# A nanobody against a SirA-like protein from Bacillales

The nanobody covers a strand of the SirA-like protein, the charged loop that follows it and one face of a nearby helix. This surface combines exposed backbone, charged side chains and nonpolar patches.

Target sequence: MSIKKQDQVLVSGSLDVRGESCPYPELYTLDAIKQLESGQILEVIADCPQSFINVPESAEKHGHKVLNTVKNGSTSYFYIQVK

Starting nanobody sequence: EVQLVESGGGVVQPGRSLRLSCAASGFTISDYFMHWVRQAPGKGLEWIGYILRRGETNYNPSLKSLVTISRDDSTNTLYLQMNSLRAEDTAIYYCAKDSDKRFGLVDPYSIPYWGKGTLVTVSS

Here is the predicted structure of the unmutated complex.
Amino acid sequence: MSIKKQDQVLVSGSLDVRGESCPYPELYTLDAIKQLESGQILEVIADCPQSFINVPESAEKHGHKVLNTVKNGSTSYFYIQVK
Amino acid sequence: EVQLVESGGGVVQPGRSLRLSCAASGFTISDYFMHWVRQAPGKGLEWIGYILRRGETNYNPSLKSLVTISRDDSTNTLYLQMNSLRAEDTAIYYCAKDSDKRFGLVDPYSIPYWGKGTLVTVSS
């Protein structure tokens, strides 16, 4: 279950791609998903503006479910449930 | 060669505090997700929490009120502060390192690099 970061989100893995330029945040997201099992939740932390669109779109395109997106300043947190 | 050496364990009375250390060598500790994990006698591994490259921490919700993870980048050392210790906190405490700089797994059975552990016994 995804919850806000301040509540110690119960995720199976966390991917920190802050500082990475396009297209690496979405590529690393898909790679991280491969290390998780169906139904598990990945937290992705990104700060590239294009990632706000590209990460959730890429996850959904590959059949995963974006449960929540949280933005704090220039940083975005995505919670993705693996299909 | 990656090496992790935990220290600071021992016998403590309930209600006391204890700080564990993990000296790391063979890599720069601030480049990776670093974890603390424990194993009580006869139990499975229990993930305590991790610290990210930029210093943010995330904890097992059941332990969040008892523990604080920190690190000292100048000495390449990870710390676990435990407060208000109870008999159920008796366990071997391990520090652990993920293989990927960007990715950390919460499942302790998936973490590839481990120290030898340090025993904490909470006894009245």

All structures and binding outcomes here are computed rather than measured, and may be mistaken. Numbering is sequential along each chain, with no antibody scheme, and residues belong to the binder unless marked as the target's. Each variant is built on and compared with the template, the best design so far.

## Contacts around the target's charged loop

R102N replaces a CDR3 arginine that forms a salt bridge with target E20, rests against target Y28 and shares a backbone hydrogen bond with target D16. The variant underperforms in silico. Only the backbone bond remains, probably because asparagine lacks both the charge and the reach for the other contacts.

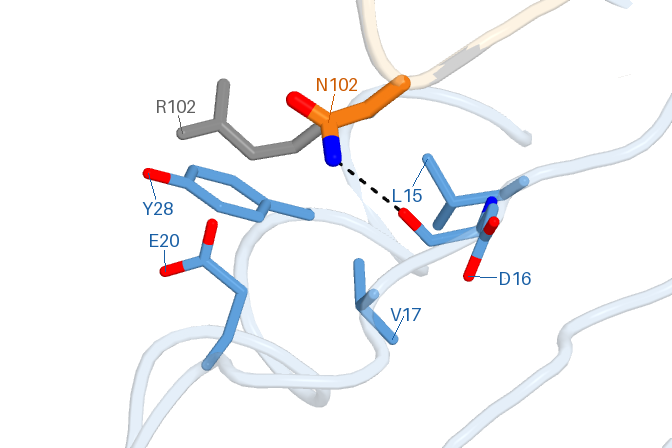
R102N beside target L15, D16, V17, E20 and Y28, with the old side chain gray, the new one orange and target residues blue. These views use one predicted model apiece and draw its polar contacts as dashes; the text goes by what most predictions agree on, which may be fewer bonds.

R53E + Y59L alters CDR2, where R53 hydrogen-bonds to the backbone of target D16 and Y59 grazes target Q8. In silico, the pair underperforms the template. No reliable bound pose emerges. A glutamate near target D16 may be repelled, but neither replacement is tested alone.

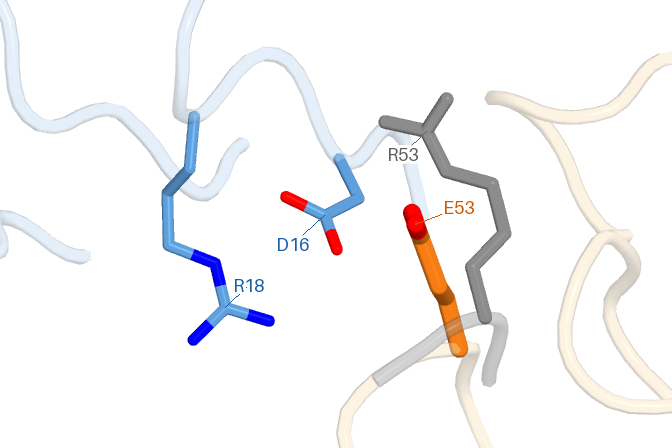
R53E with target D16 and R18.

F33I exchanges the CDR1 ring lying against target S14 and D16 for a branched side chain. This variant underperforms, and its placement on the target is uncertain. A flat aromatic ring may cover this stretch better than isoleucine can.

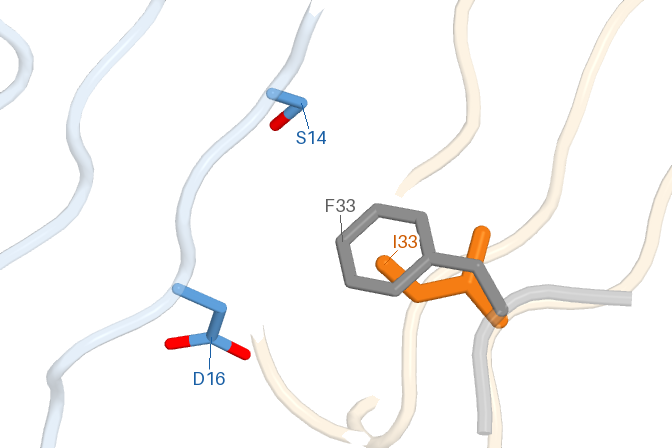
F33I with target S14 and D16.

## The strand and the neighbouring helix

T57S removes a methyl group from a CDR2 residue with no lasting target contact. The variant ranks level with the template. Serine makes no steady contact either, which likely explains the tolerance.

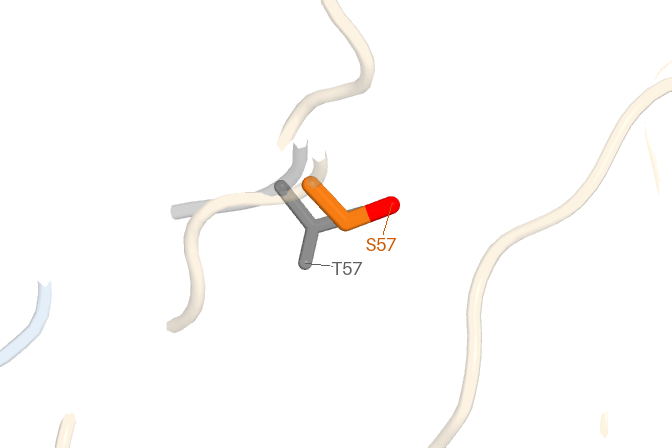
T57S, with no target residue near enough to draw.

Y59N + F103H changes both the tyrosine that grazes target Q8 and the CDR3 phenylalanine nestled among target G13, S14, L15, A32, Q35 and L42. Together they underperform in silico. H103 retains only target L15 and N59 has no steady partner, although Y50 gains a hydrogen bond to the backbone of target S14. Polar histidine plausibly suits this largely nonpolar patch poorly, but its effect cannot be separated from that of Y59N.

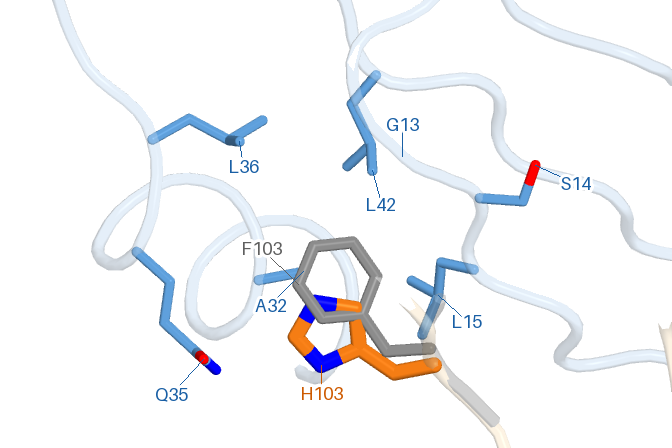
F103H among target G13, S14, L15, A32, Q35, L36 and L42.

V106Y enlarges a CDR3 valine that sits against target V11 and S12 and pairs with the latter's backbone. The replacement underperforms, leaving no well-defined pose. Tyrosine may be too bulky where the two backbones approach so closely.

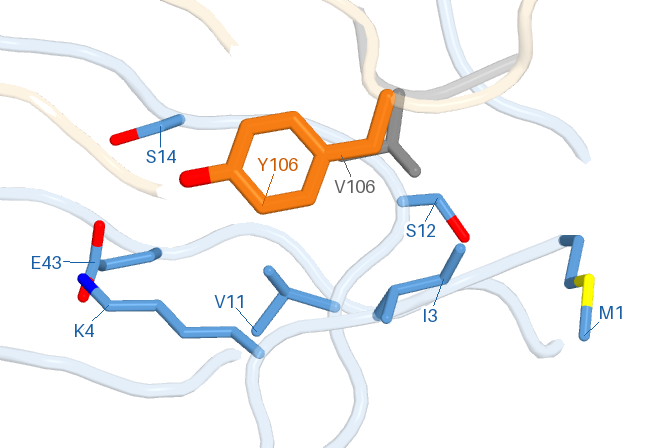
V106Y with target M1, I3, K4, V11, S12, S14 and E43.

F103P puts proline in place of the ring that spans the target's strand and helix, including target L15 and A32. It underperforms by a wide margin in silico, and the complex cannot be modelled with confidence. Proline probably gives up much of the packing while constraining the backbone between two residues that hydrogen-bond to the target.

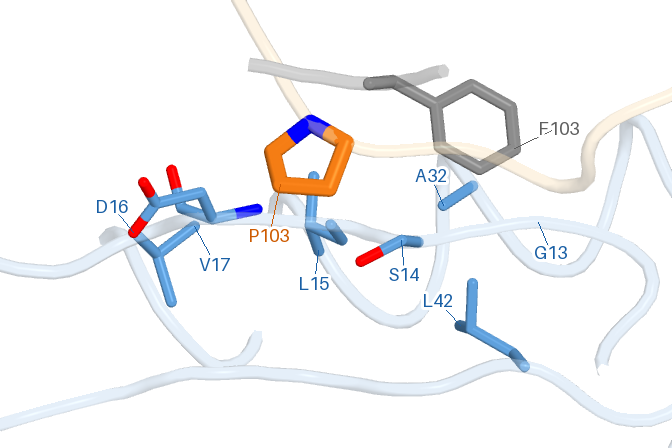
F103P laid onto the earlier design's pose, with target G13, S14, L15, D16, V17, A32 and L42.

F103L + G104A replaces the same ring along with the adjacent glycine, whose backbone bonds to that of target S14. This variant outperforms in silico and becomes the template. L103 contacts target L15 and A32, and A104 keeps the backbone bond. Elsewhere, Y50 gains a hydrogen bond to the backbone of target S14, L105 settles against target L36, and V106 loses contact with target V11. Leucine may seat the loop better despite touching less, though this comparison alone cannot divide the credit.

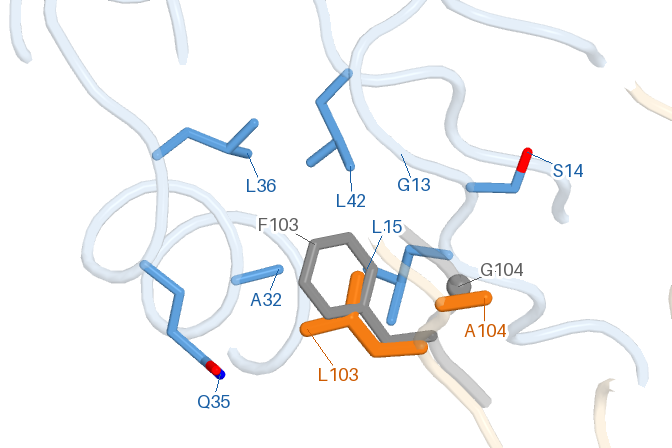
F103L + G104A with target G13, S14, L15, A32, Q35, L36 and L42.

F33Y adds a hydroxyl to the ring covering target S14 and D16. Predicted performance is about unchanged, so F33 stays. Tyrosine preserves the packing and hydrogen-bonds to the backbones of both residues and the side chain of target S14, while Y50 loses its bond to that serine's backbone. This loss, and the cost of burying a hydroxyl, may offset the new bonds.

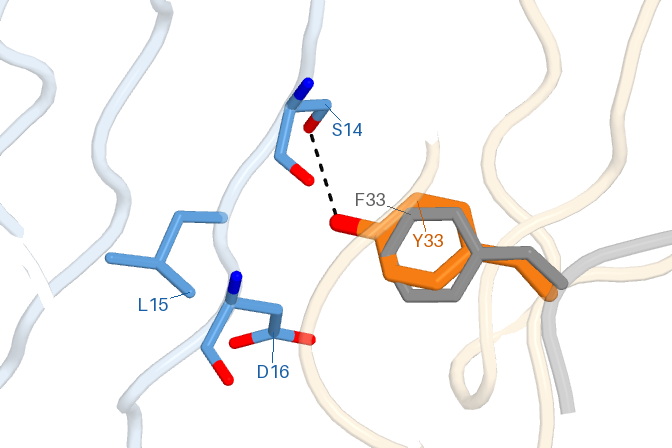
F33Y with target S14, L15 and D16.

A104G returns the residue paired with the backbone of target S14 to glycine. The result outperforms the template in silico and is carried forward. The backbone bond persists, so the contacts do not explain the gain, though glycine may fit the tight spacing or loop geometry more easily. Since F103L is now the only difference from the start, leucine earns the credit for the earlier improvement.

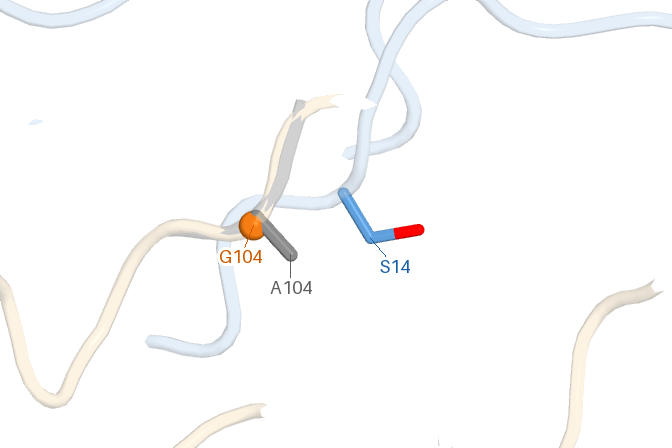
A104G beside target S14.

L105P replaces a CDR3 leucine that only brushes target S12, G13, Q35 and L36. In silico it underperforms severely, with no dependable pose. Proline restricts the backbone and removes an amide hydrogen, which could distort the segment between the strand-pairing residues G104 and V106.

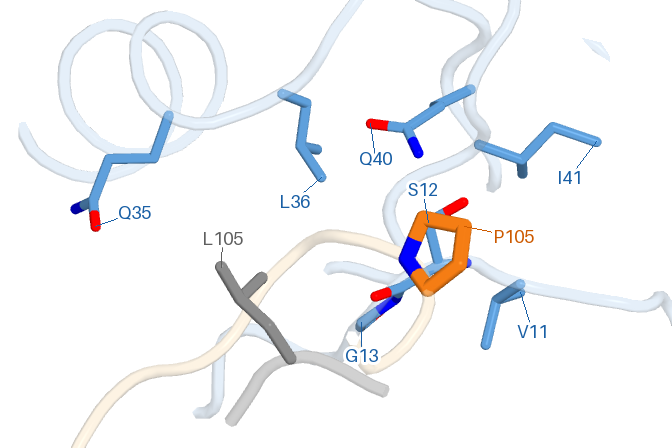
L105P laid onto the earlier design's pose, with target V11, S12, G13, Q35, L36, Q40 and I41.

## CDR2 and the target's sheet

L52V shortens a side chain in light contact with target D16, R18 and I45. The variant underperforms heavily in silico. Valine still skims target D16 and R18 but no longer reaches target I45. Y50 loses its bond to the backbone of target S14, and R53 loses both the hydrogen bond and the salt bridge it makes with target D16 in the template. Leucine therefore seems to help position its neighbours.

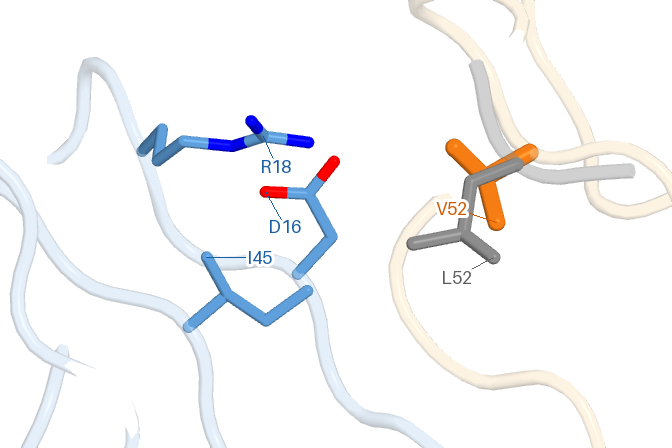
L52V with target D16, R18 and I45.

N58R puts a long, positive side chain where asparagine just reaches target V11. It outperforms in silico and joins the template. Arginine lies against target I3 and forms a salt bridge with target E43, so its length and charge apparently engage a part of the sheet that asparagine cannot.

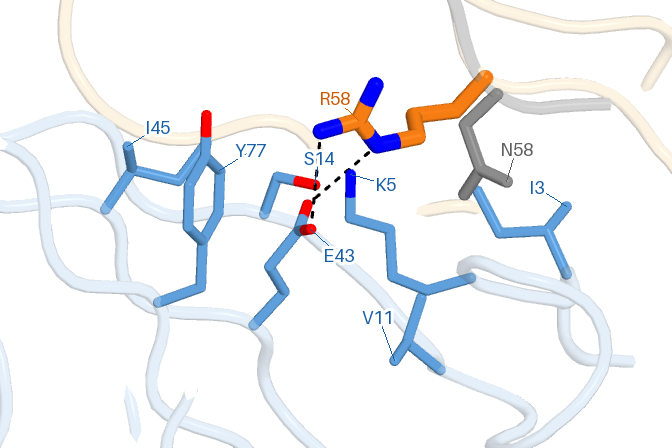
N58R with target I3, K5, V11, S14, E43, I45 and Y77.

## CDR3 along the strand

K101P replaces a lysine that has no persistent contact with the target. The variant performs on a par with the template and is not retained. Proline also stays clear of the target, and the loop appears to accommodate its rigidity here.

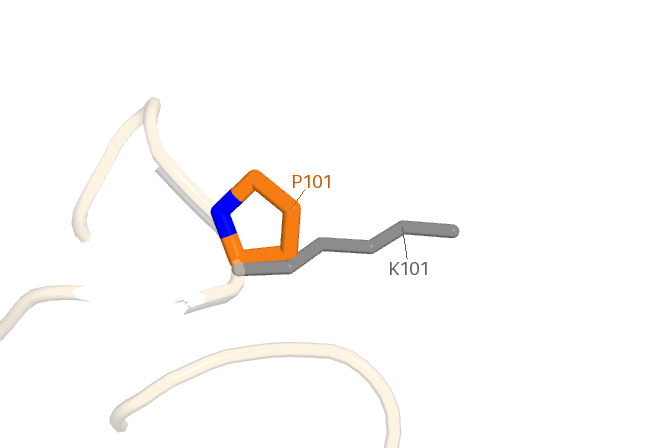
K101P, with no target residue close enough to show.

G104R introduces a large, charged side chain at the glycine bonded to the backbone of target S14. This replacement greatly underperforms in silico, and no convincing pose is found. Given that glycine also ranks above alanine, the position seems to have little room for any side chain.

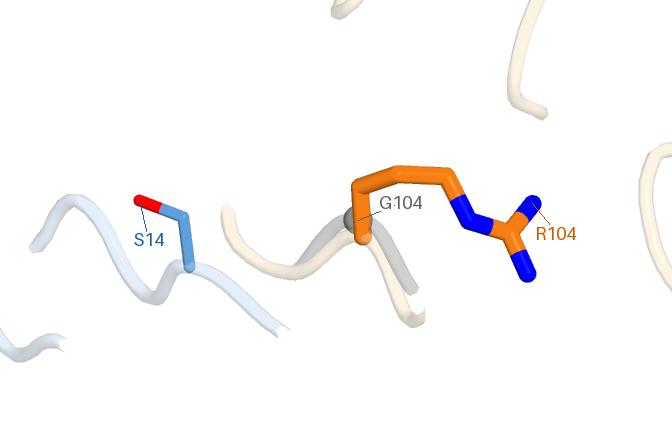
G104R beside target S14.

L105Y swaps in an aromatic ring for the leucine that skims target S12, G13, Q35 and L36. The variant underperforms by a large margin. Tyrosine hydrogen-bonds to the backbone of target A32 and presses against target Q35 and L36, so the contacts alone do not account for the drop. Fitting the larger ring may strain the loop.

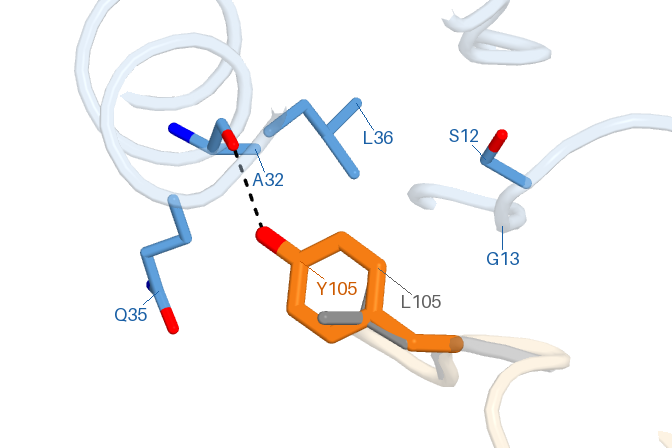
L105Y with target S12, G13, A32, Q35 and L36.

## The rim near the target's N-terminus

Y59H changes a CDR2 tyrosine that, in this template, lightly touches target K4. The computed outcome is much the same, and Y59 is kept. Histidine makes no steady contact, suggesting that this peripheral touch contributes little.

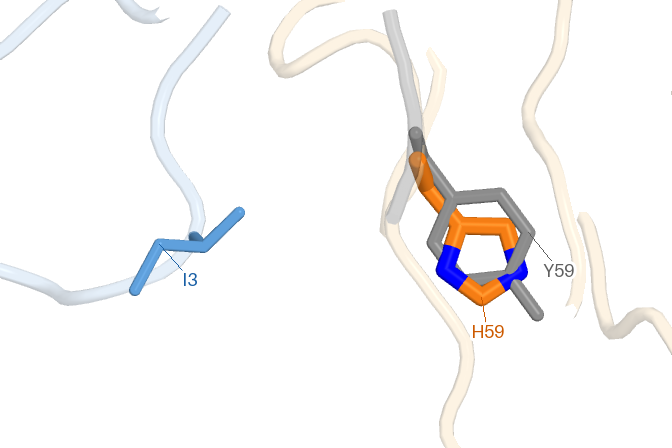
Y59H with target I3.

## The interface as a whole

The best design carries F103L + N58R. It far outperforms the starting nanobody in silico, and its interface is predicted with confidence.

Final sequence: EVQLVESGGGVVQPGRSLRLSCAASGFTISDYFMHWVRQAPGKGLEWIGYILRRGETRYNPSLKSLVTISRDDSTNTLYLQMNSLRAEDTAIYYCAKDSDKRLGLVDPYSIPYWGKGTLVTVSS

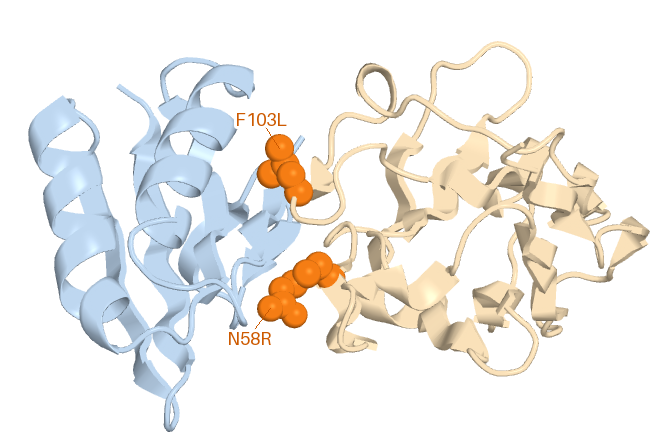
The whole final complex, with the target pale blue, the binder pale orange and side chains that differ from the start as orange spheres.

The predictions favor a CDR3 whose backbone pairs with target D16, S14 and S12 through R102, G104 and V106. Along it, they prefer arginine at 102 for target E20 and Y28, leucine at 103 for target L15 and A32, glycine at 104, leucine at 105 and compact valine at 106.

Outside CDR3, they favor an aromatic ring at 33, leucine at 52 and arginine at 58 to reach target I3 and E43. The modelled interface also includes Y50 on target S14, R53 on target D16 and E56 on target R18, although no variant isolates their contributions. Positions 57, 59 and 101 tolerate the single replacements tried.

The predictions argue against proline at 103 or 105, added bulk at 104 through 106, and shorter side chains at 52 or 102. Extra hydrogen bonds do not by themselves improve predicted binding, which appears to depend more on keeping both CDR2 and CDR3 closely seated on the target.